Target, delta-endotoxin CytB from the Fusarium sambucinum species complex: MSDETATKFETVSDLPPSLAAAASQMVQYAGTCVELETDEVTKQDKRRFDWPSFKNCFDNYGGIDLAMLDYKEFTISRSEIDLSTMVQRIVESFVREFNIIGYENVTTLLRTTIEKTFTNLEEKSSNECLYFSKSAGGQGSFWEYSVHIAVPNPSSANSFHSFITTIKLEADVSDQSDWWGLTGSSRKKFSATMNGMKFEVEEGFKN

Starting nanobody: DVQLVESGGGLVQPGGSLRLSCAASESISPNVWMAWYRQGPGEQRELVAVIKSGGTTIYADSVKGRFTISRDNAKNMVYLLMSNLRPEDTAVYYCNRFKGGPWGQGTQVTVSS

The target site spans helix residues such as Lys55 and Asp59, a loop at 61–65, a strand at 66–71, and patches around Asn153 and Glu200. All structures and changes in binding here are computed, not measured. Nanobody numbering is sequential, and CDR1–3 are its binding loops. Each trial mutates the parent sequence, the best nanobody so far, which at first has no reliably modelled pose.

Problem 1. What does Trp33Phe/Ser53His do in CDR1 and CDR2?

Solution. Predicted affinity is lower. One ring shrinks and another is added, but neither design docks convincingly, so contacts cannot explain the result.

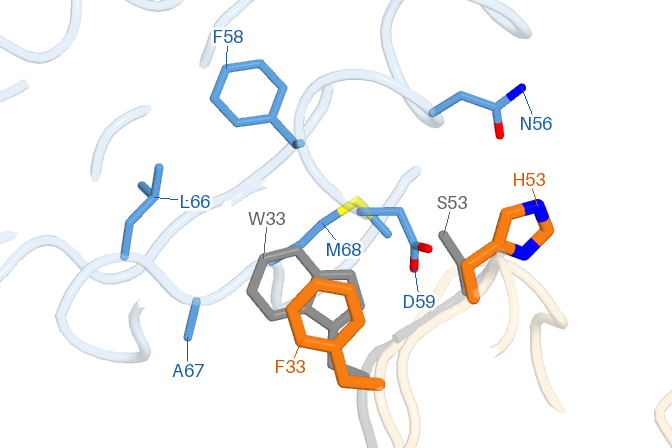
Trp33Phe/Ser53His with target Phe58, Asp59 and Met68; in close-ups, old side chains are gray, new ones orange and target residues blue. The close-ups each come from a single predicted structure, whose polar contacts are dashed; the text goes by what most predictions agree on, which may be fewer bonds.

Problem 2. How does Asn31Lys/Phe98Ile, in CDR1 and CDR3, fare?

Solution. It comes out behind in the prediction. With the pose still uncertain, neither the added charge nor the lost ring can be blamed.

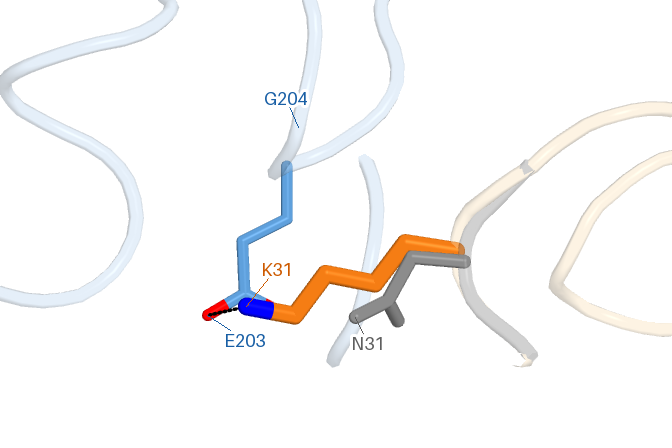
Asn31Lys with target Glu203 and Gly204, the old binder overlaid on the new pose.

Problem 3. What follows from Ile28Leu/Lys99Met in CDR1 and CDR3?

Solution. Computed binding goes up, and this becomes the parent sequence. A defined pose appears, with Met99 against target Asp65, Leu66, Ala67, Glu200 and Glu202. Leu28 makes no lasting contact, so methionine's flexible, nonpolar chain is the likelier contributor, though it is not tested alone.

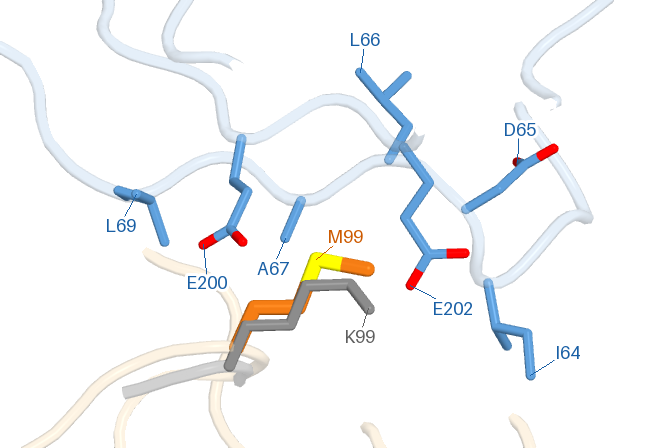
Lys99Met with target Leu66, Ala67, Glu200 and Glu202.

Problem 4. What about Trp33Phe/Thr56Asn in CDR1 and CDR2?

Solution. It is predicted to bind much worse. In the parent sequence, Trp33 rests on target Phe58, Ala67 and Met68, while Thr56 hydrogen-bonds to target Asp59. The variant has no dependable pose, perhaps because a smaller ring covers that hydrophobic patch poorly.

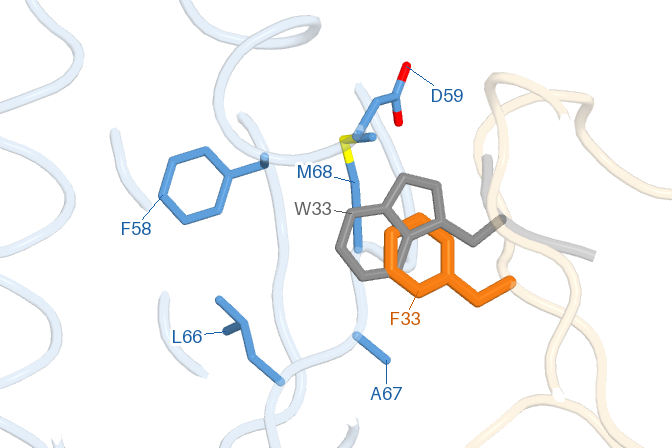
Trp33Phe with target Phe58, Ala67 and Met68.

Problem 5. How does Asn31Tyr/Phe98His, in CDR1 and CDR3, compare?

Solution. It comes out far ahead in the prediction, and both mutations are kept. Asn31 hydrogen-bonds to target Lys55 and touches Met68 and Tyr71; Tyr31 instead lies against target Lys55, Asp70 and Tyr71. His98 retains phenylalanine's packing on target Ile64 and Ala67, while its polar ring adds hydrogen bonds to the target backbone at Ile64 and Leu66. Either mutation could drive the gain.

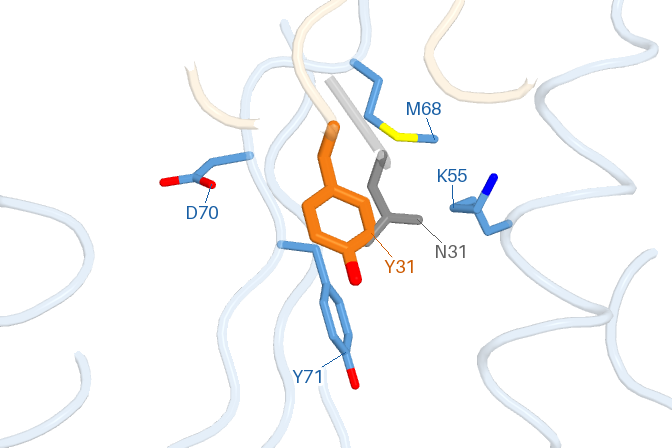
Asn31Tyr with target Lys55, Asp70 and Tyr71.

Problem 6. What does Pro30Ser/Gly100Ser do in CDR1 and CDR3?

Solution. Computed binding drops sharply. Neither original residue holds the target, and Ser100 only grazes target Leu69. Binder Ser29 loses its hydrogen bond to target Asp70, though other contacts form. Removing the rigid proline may loosen CDR1.

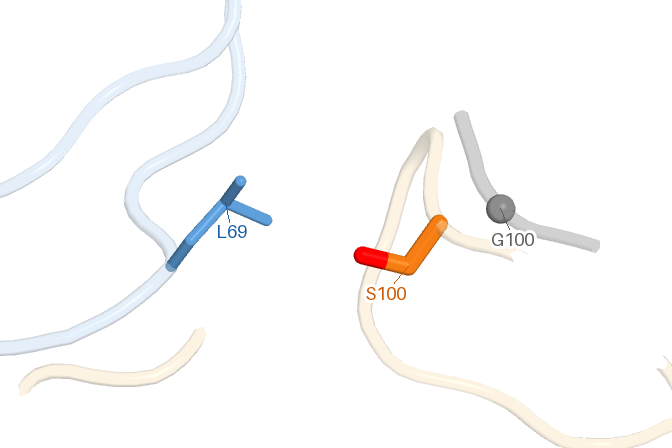
Gly100Ser with target Leu69.

Problem 7. How does Val32Phe/Lys52Ala, in CDR1 and CDR2, fare?

Solution. Predicted affinity is far lower, and the pose becomes uncertain. Val32 had touched target Leu69, where phenylalanine may be too bulky. Alanine cannot replace Lys52's hydrogen bonds to the target backbone at Asp59 and Tyr61.

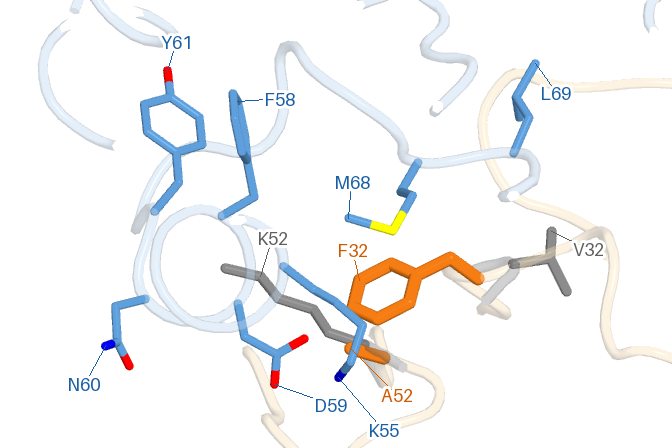
Val32Phe/Lys52Ala overlaid on the earlier pose, with target Asp59, Tyr61 and Leu69.

Problem 8. What follows from Ser29Thr/Ile58Tyr in CDR1 and CDR2?

Solution. The variant falls far behind in the prediction, with no settled pose. In the parent sequence, Ser29 hydrogen-bonds to target Asp70 and Ile58 meets target Ile64. Both replacements are larger, so crowding is plausible.

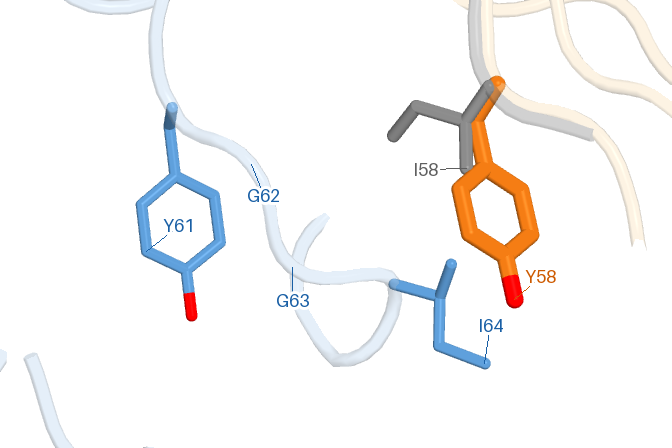
Ile58Tyr overlaid on the earlier pose, with target Gly62, Gly63 and Ile64.

Problem 9. What about Thr56Ile/Gly100Ser in CDR2 and CDR3?

Solution. It is predicted to bind better and becomes the parent sequence. Ile56 packs against target Asp59, which threonine now only brushes. Ser100 hydrogen-bonds to target Asn153 and Glu200, where glycine had no stable contact. Binder Arg97 gains a bond to the backbone of target Leu69, while Ser29 and His98 lose theirs to target Asp70 and Ile64. Given trial 6, serine's effect seems to depend on the accompanying mutation.

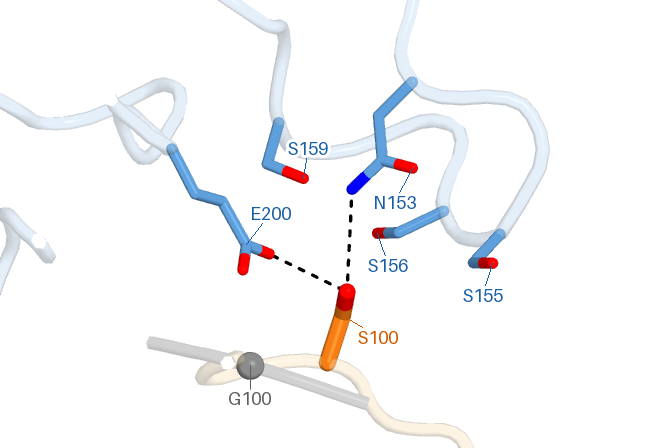
Gly100Ser with target Asn153 and Glu200, the old binder overlaid on the new pose.

Problem 10. What does Tyr31Gly/Gly101Pro do in CDR1 and CDR3?

Solution. Computed binding goes down steeply. Tyr31 now covers target Lys55, Met68 and Tyr71, whereas glycine scarcely reaches Met68. Binder position 101 skims target Ser155 either way, so the lost ring is the clearer suspect.

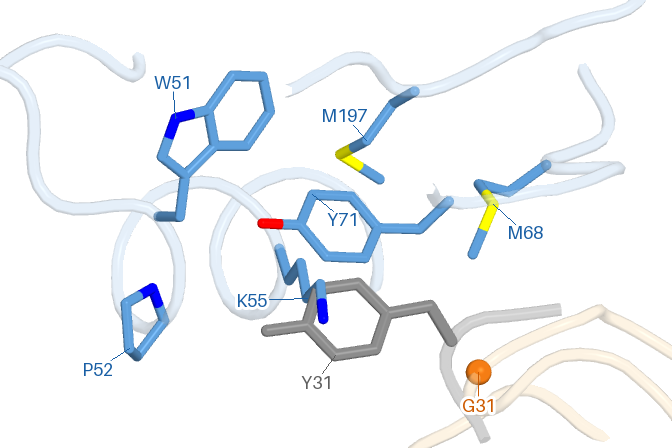
Tyr31Gly with target Lys55, Met68 and Tyr71.

Problem 11. How does Tyr31Gly/Ser53Glu, in CDR1 and CDR2, compare?

Solution. Predicted affinity is much lower. Tyrosine's packing again disappears. Ser53 had hydrogen-bonded to target Asp59; glutamate forms a salt bridge with target Lys55 but brings negative charge close to Asp59, probably causing repulsion.

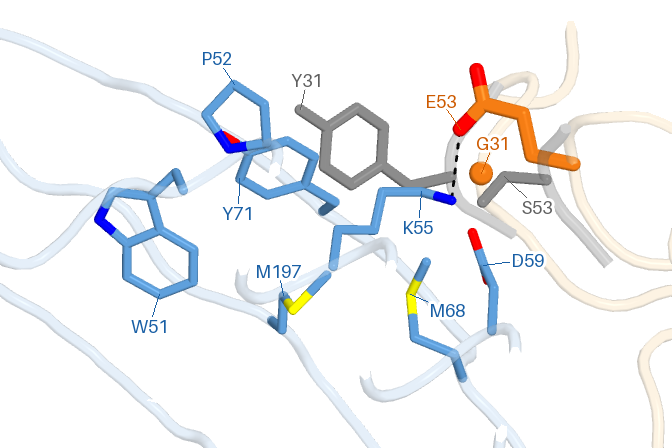
Tyr31Gly/Ser53Glu with target Lys55, Asp59 and Tyr71.

Problem 12. What follows from Tyr31Asn/Met99Lys in CDR1 and CDR3?

Solution. These reversions come out behind in the prediction. Asn31 still reaches target Lys55 and Tyr71 but loses Met68. Lys99 keeps methionine's contacts, adding a salt bridge to target Glu202 and a bond to the backbone of target Ile64. Less packing at 31, or the cost of partly burying a charge, may outweigh those additions.

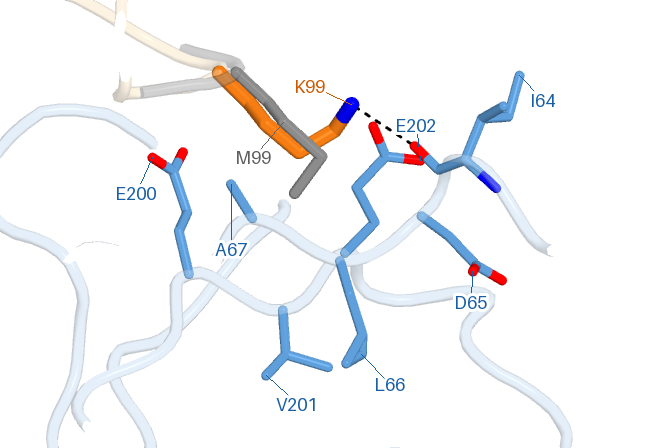
Met99Lys with target Ile64, Glu200 and Glu202.

Problem 13. How does Met34Leu/Ser53Glu, in CDR1 and CDR2, fare?

Solution. It is predicted to bind far worse. Binder position 34 has no consistent target contact with either residue. Glu53 again pairs with target Lys55 while sitting near Asp59, and binder Ser100 loses its bond to target Asn153. With Tyr31 intact, the case against glutamate strengthens.

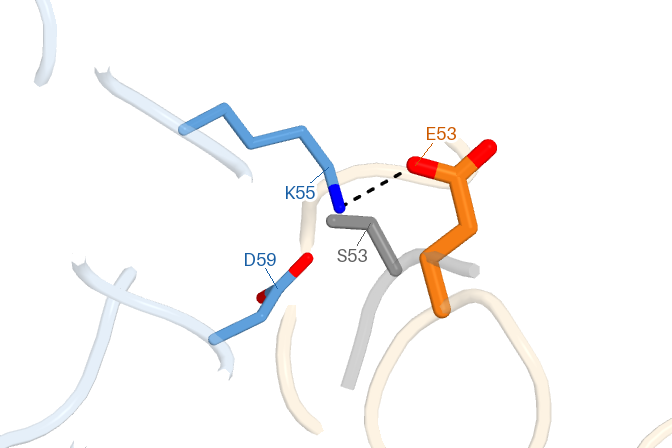
Ser53Glu with target Lys55 and Asp59.

Problem 14. What about Trp33Glu/Lys52Arg in CDR1 and CDR2?

Solution. Computed binding falls a long way. Glu33 still touches target Ala67 and Met68 but gives up tryptophan's packing on Phe58 and Leu66 and its hydrogen bond to Asp59. Arg52 bonds to the target backbone at Tyr61 and Gly63 instead of Asp59 and Tyr61. Placing an acid on a hydrophobic patch is probably the larger cost.

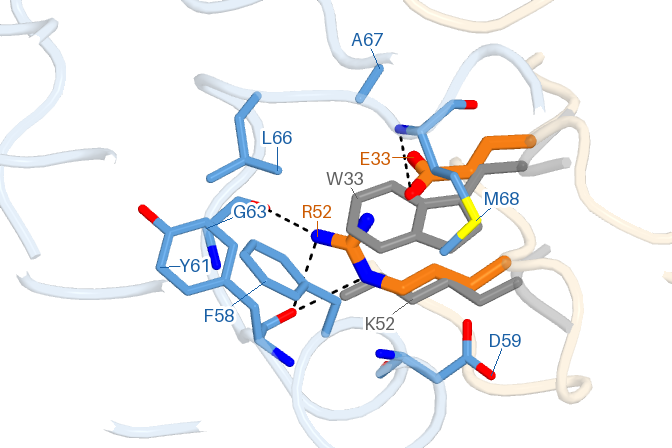
Trp33Glu/Lys52Arg with target Phe58, Asp59, Tyr61 and Leu66.

Problem 15. What does Tyr31Phe/Ser53Leu do in CDR1 and CDR2?

Solution. Predicted affinity is far lower. Phe31 keeps target Lys55 and Tyr71 but loses Met68. Leu53 leans on target Lys55 and cannot hydrogen-bond to Asp59 as serine does. Either missing hydroxyl could matter.

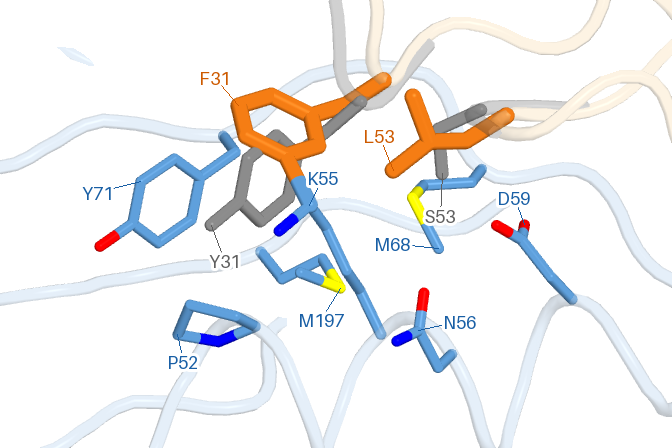
Tyr31Phe/Ser53Leu with target Lys55, Asp59, Met68 and Tyr71.

Problem 16. How does Ser53Ala/Arg97Glu, in CDR2 and CDR3, compare?

Solution. It comes out far behind in the prediction. Ala53 loses the hydrogen bond to target Asp59. Glu97 makes no lasting contact, whereas arginine lies along target Leu69 and bonds to its backbone. Both losses may contribute.

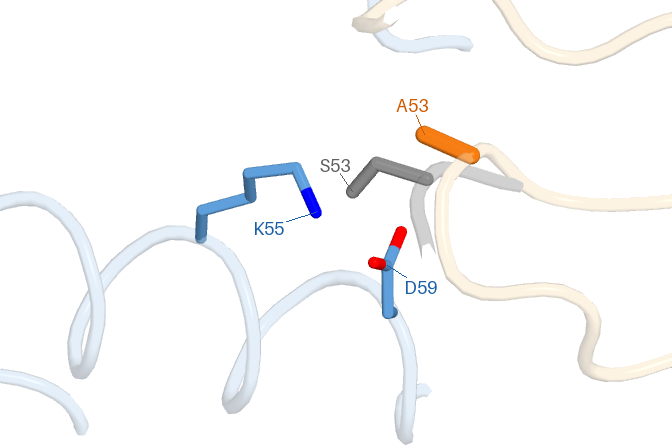
Ser53Ala with target Lys55 and Asp59.

Problem 17. What follows from Val32Leu/Arg97Ser in CDR1 and CDR3?

Solution. It is predicted to bind much worse, and the pose shifts. Val32 only brushes the target strand, while Leu32 presses on target Phe58, Leu66, Ala67 and Met68. Ser97 loses arginine's hold on target Leu69. Binder Tyr31 leaves target Lys55 and Tyr71, and Trp33 leaves Phe58, so the new packing seems to displace more useful contacts.

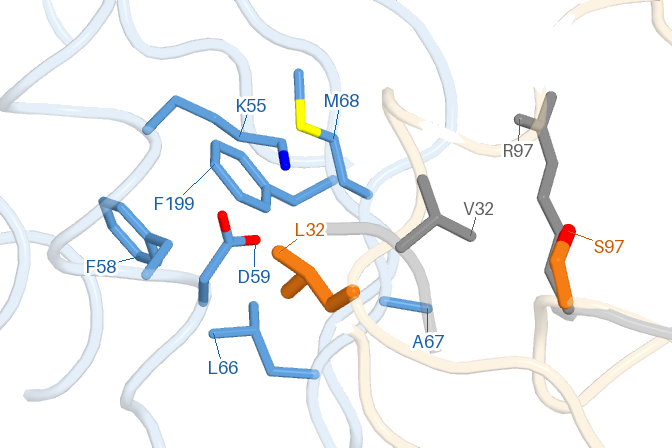
Val32Leu/Arg97Ser with target Phe58, Leu66 and Met68, the old binder overlaid on the new pose.

The best design comes from trial 9 and carries Ile28Leu/Asn31Tyr/Thr56Ile/Phe98His/Lys99Met/Gly100Ser. It has a confidently modelled interface and is predicted to bind far better than the start.

Final nanobody: DVQLVESGGGLVQPGGSLRLSCAASESLSPYVWMAWYRQGPGEQRELVAVIKSGGITIYADSVKGRFTISRDNAKNMVYLLMSNLRPEDTAVYYCNRHMSGPWGQGTQVTVSS

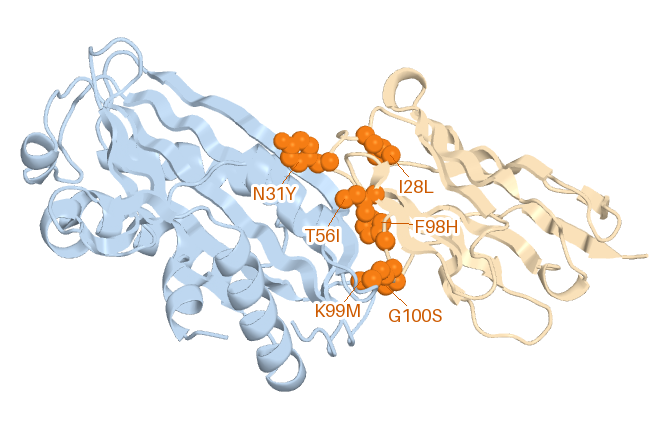
The final complex, target pale blue and binder pale orange, with side chains that differ from the start as orange spheres.

Although mutations were only tested in pairs, the predictions favor large aromatics in CDR1: Tyr31 against target Lys55, Met68 and Tyr71, and Trp33 over target Phe58 and Leu66–Met68. Around target Asp59, they favor binder Lys52 bonding to the backbone, a small hydrogen-bond donor such as Ser53, and nonpolar packing from Ile56. In CDR3, they favor Arg97 and His98 along target Leu69, an uncharged Met99 between target Leu66 and Glu202, and Ser100 bonding to target Asn153 and Glu200, with Pro30 retained in CDR1.

The predictions argue against smaller side chains at binder positions 31 and 33, acids at 33, 53 or 97, and extra bulk at 32 or 58. A new salt bridge does not by itself make a design come out ahead.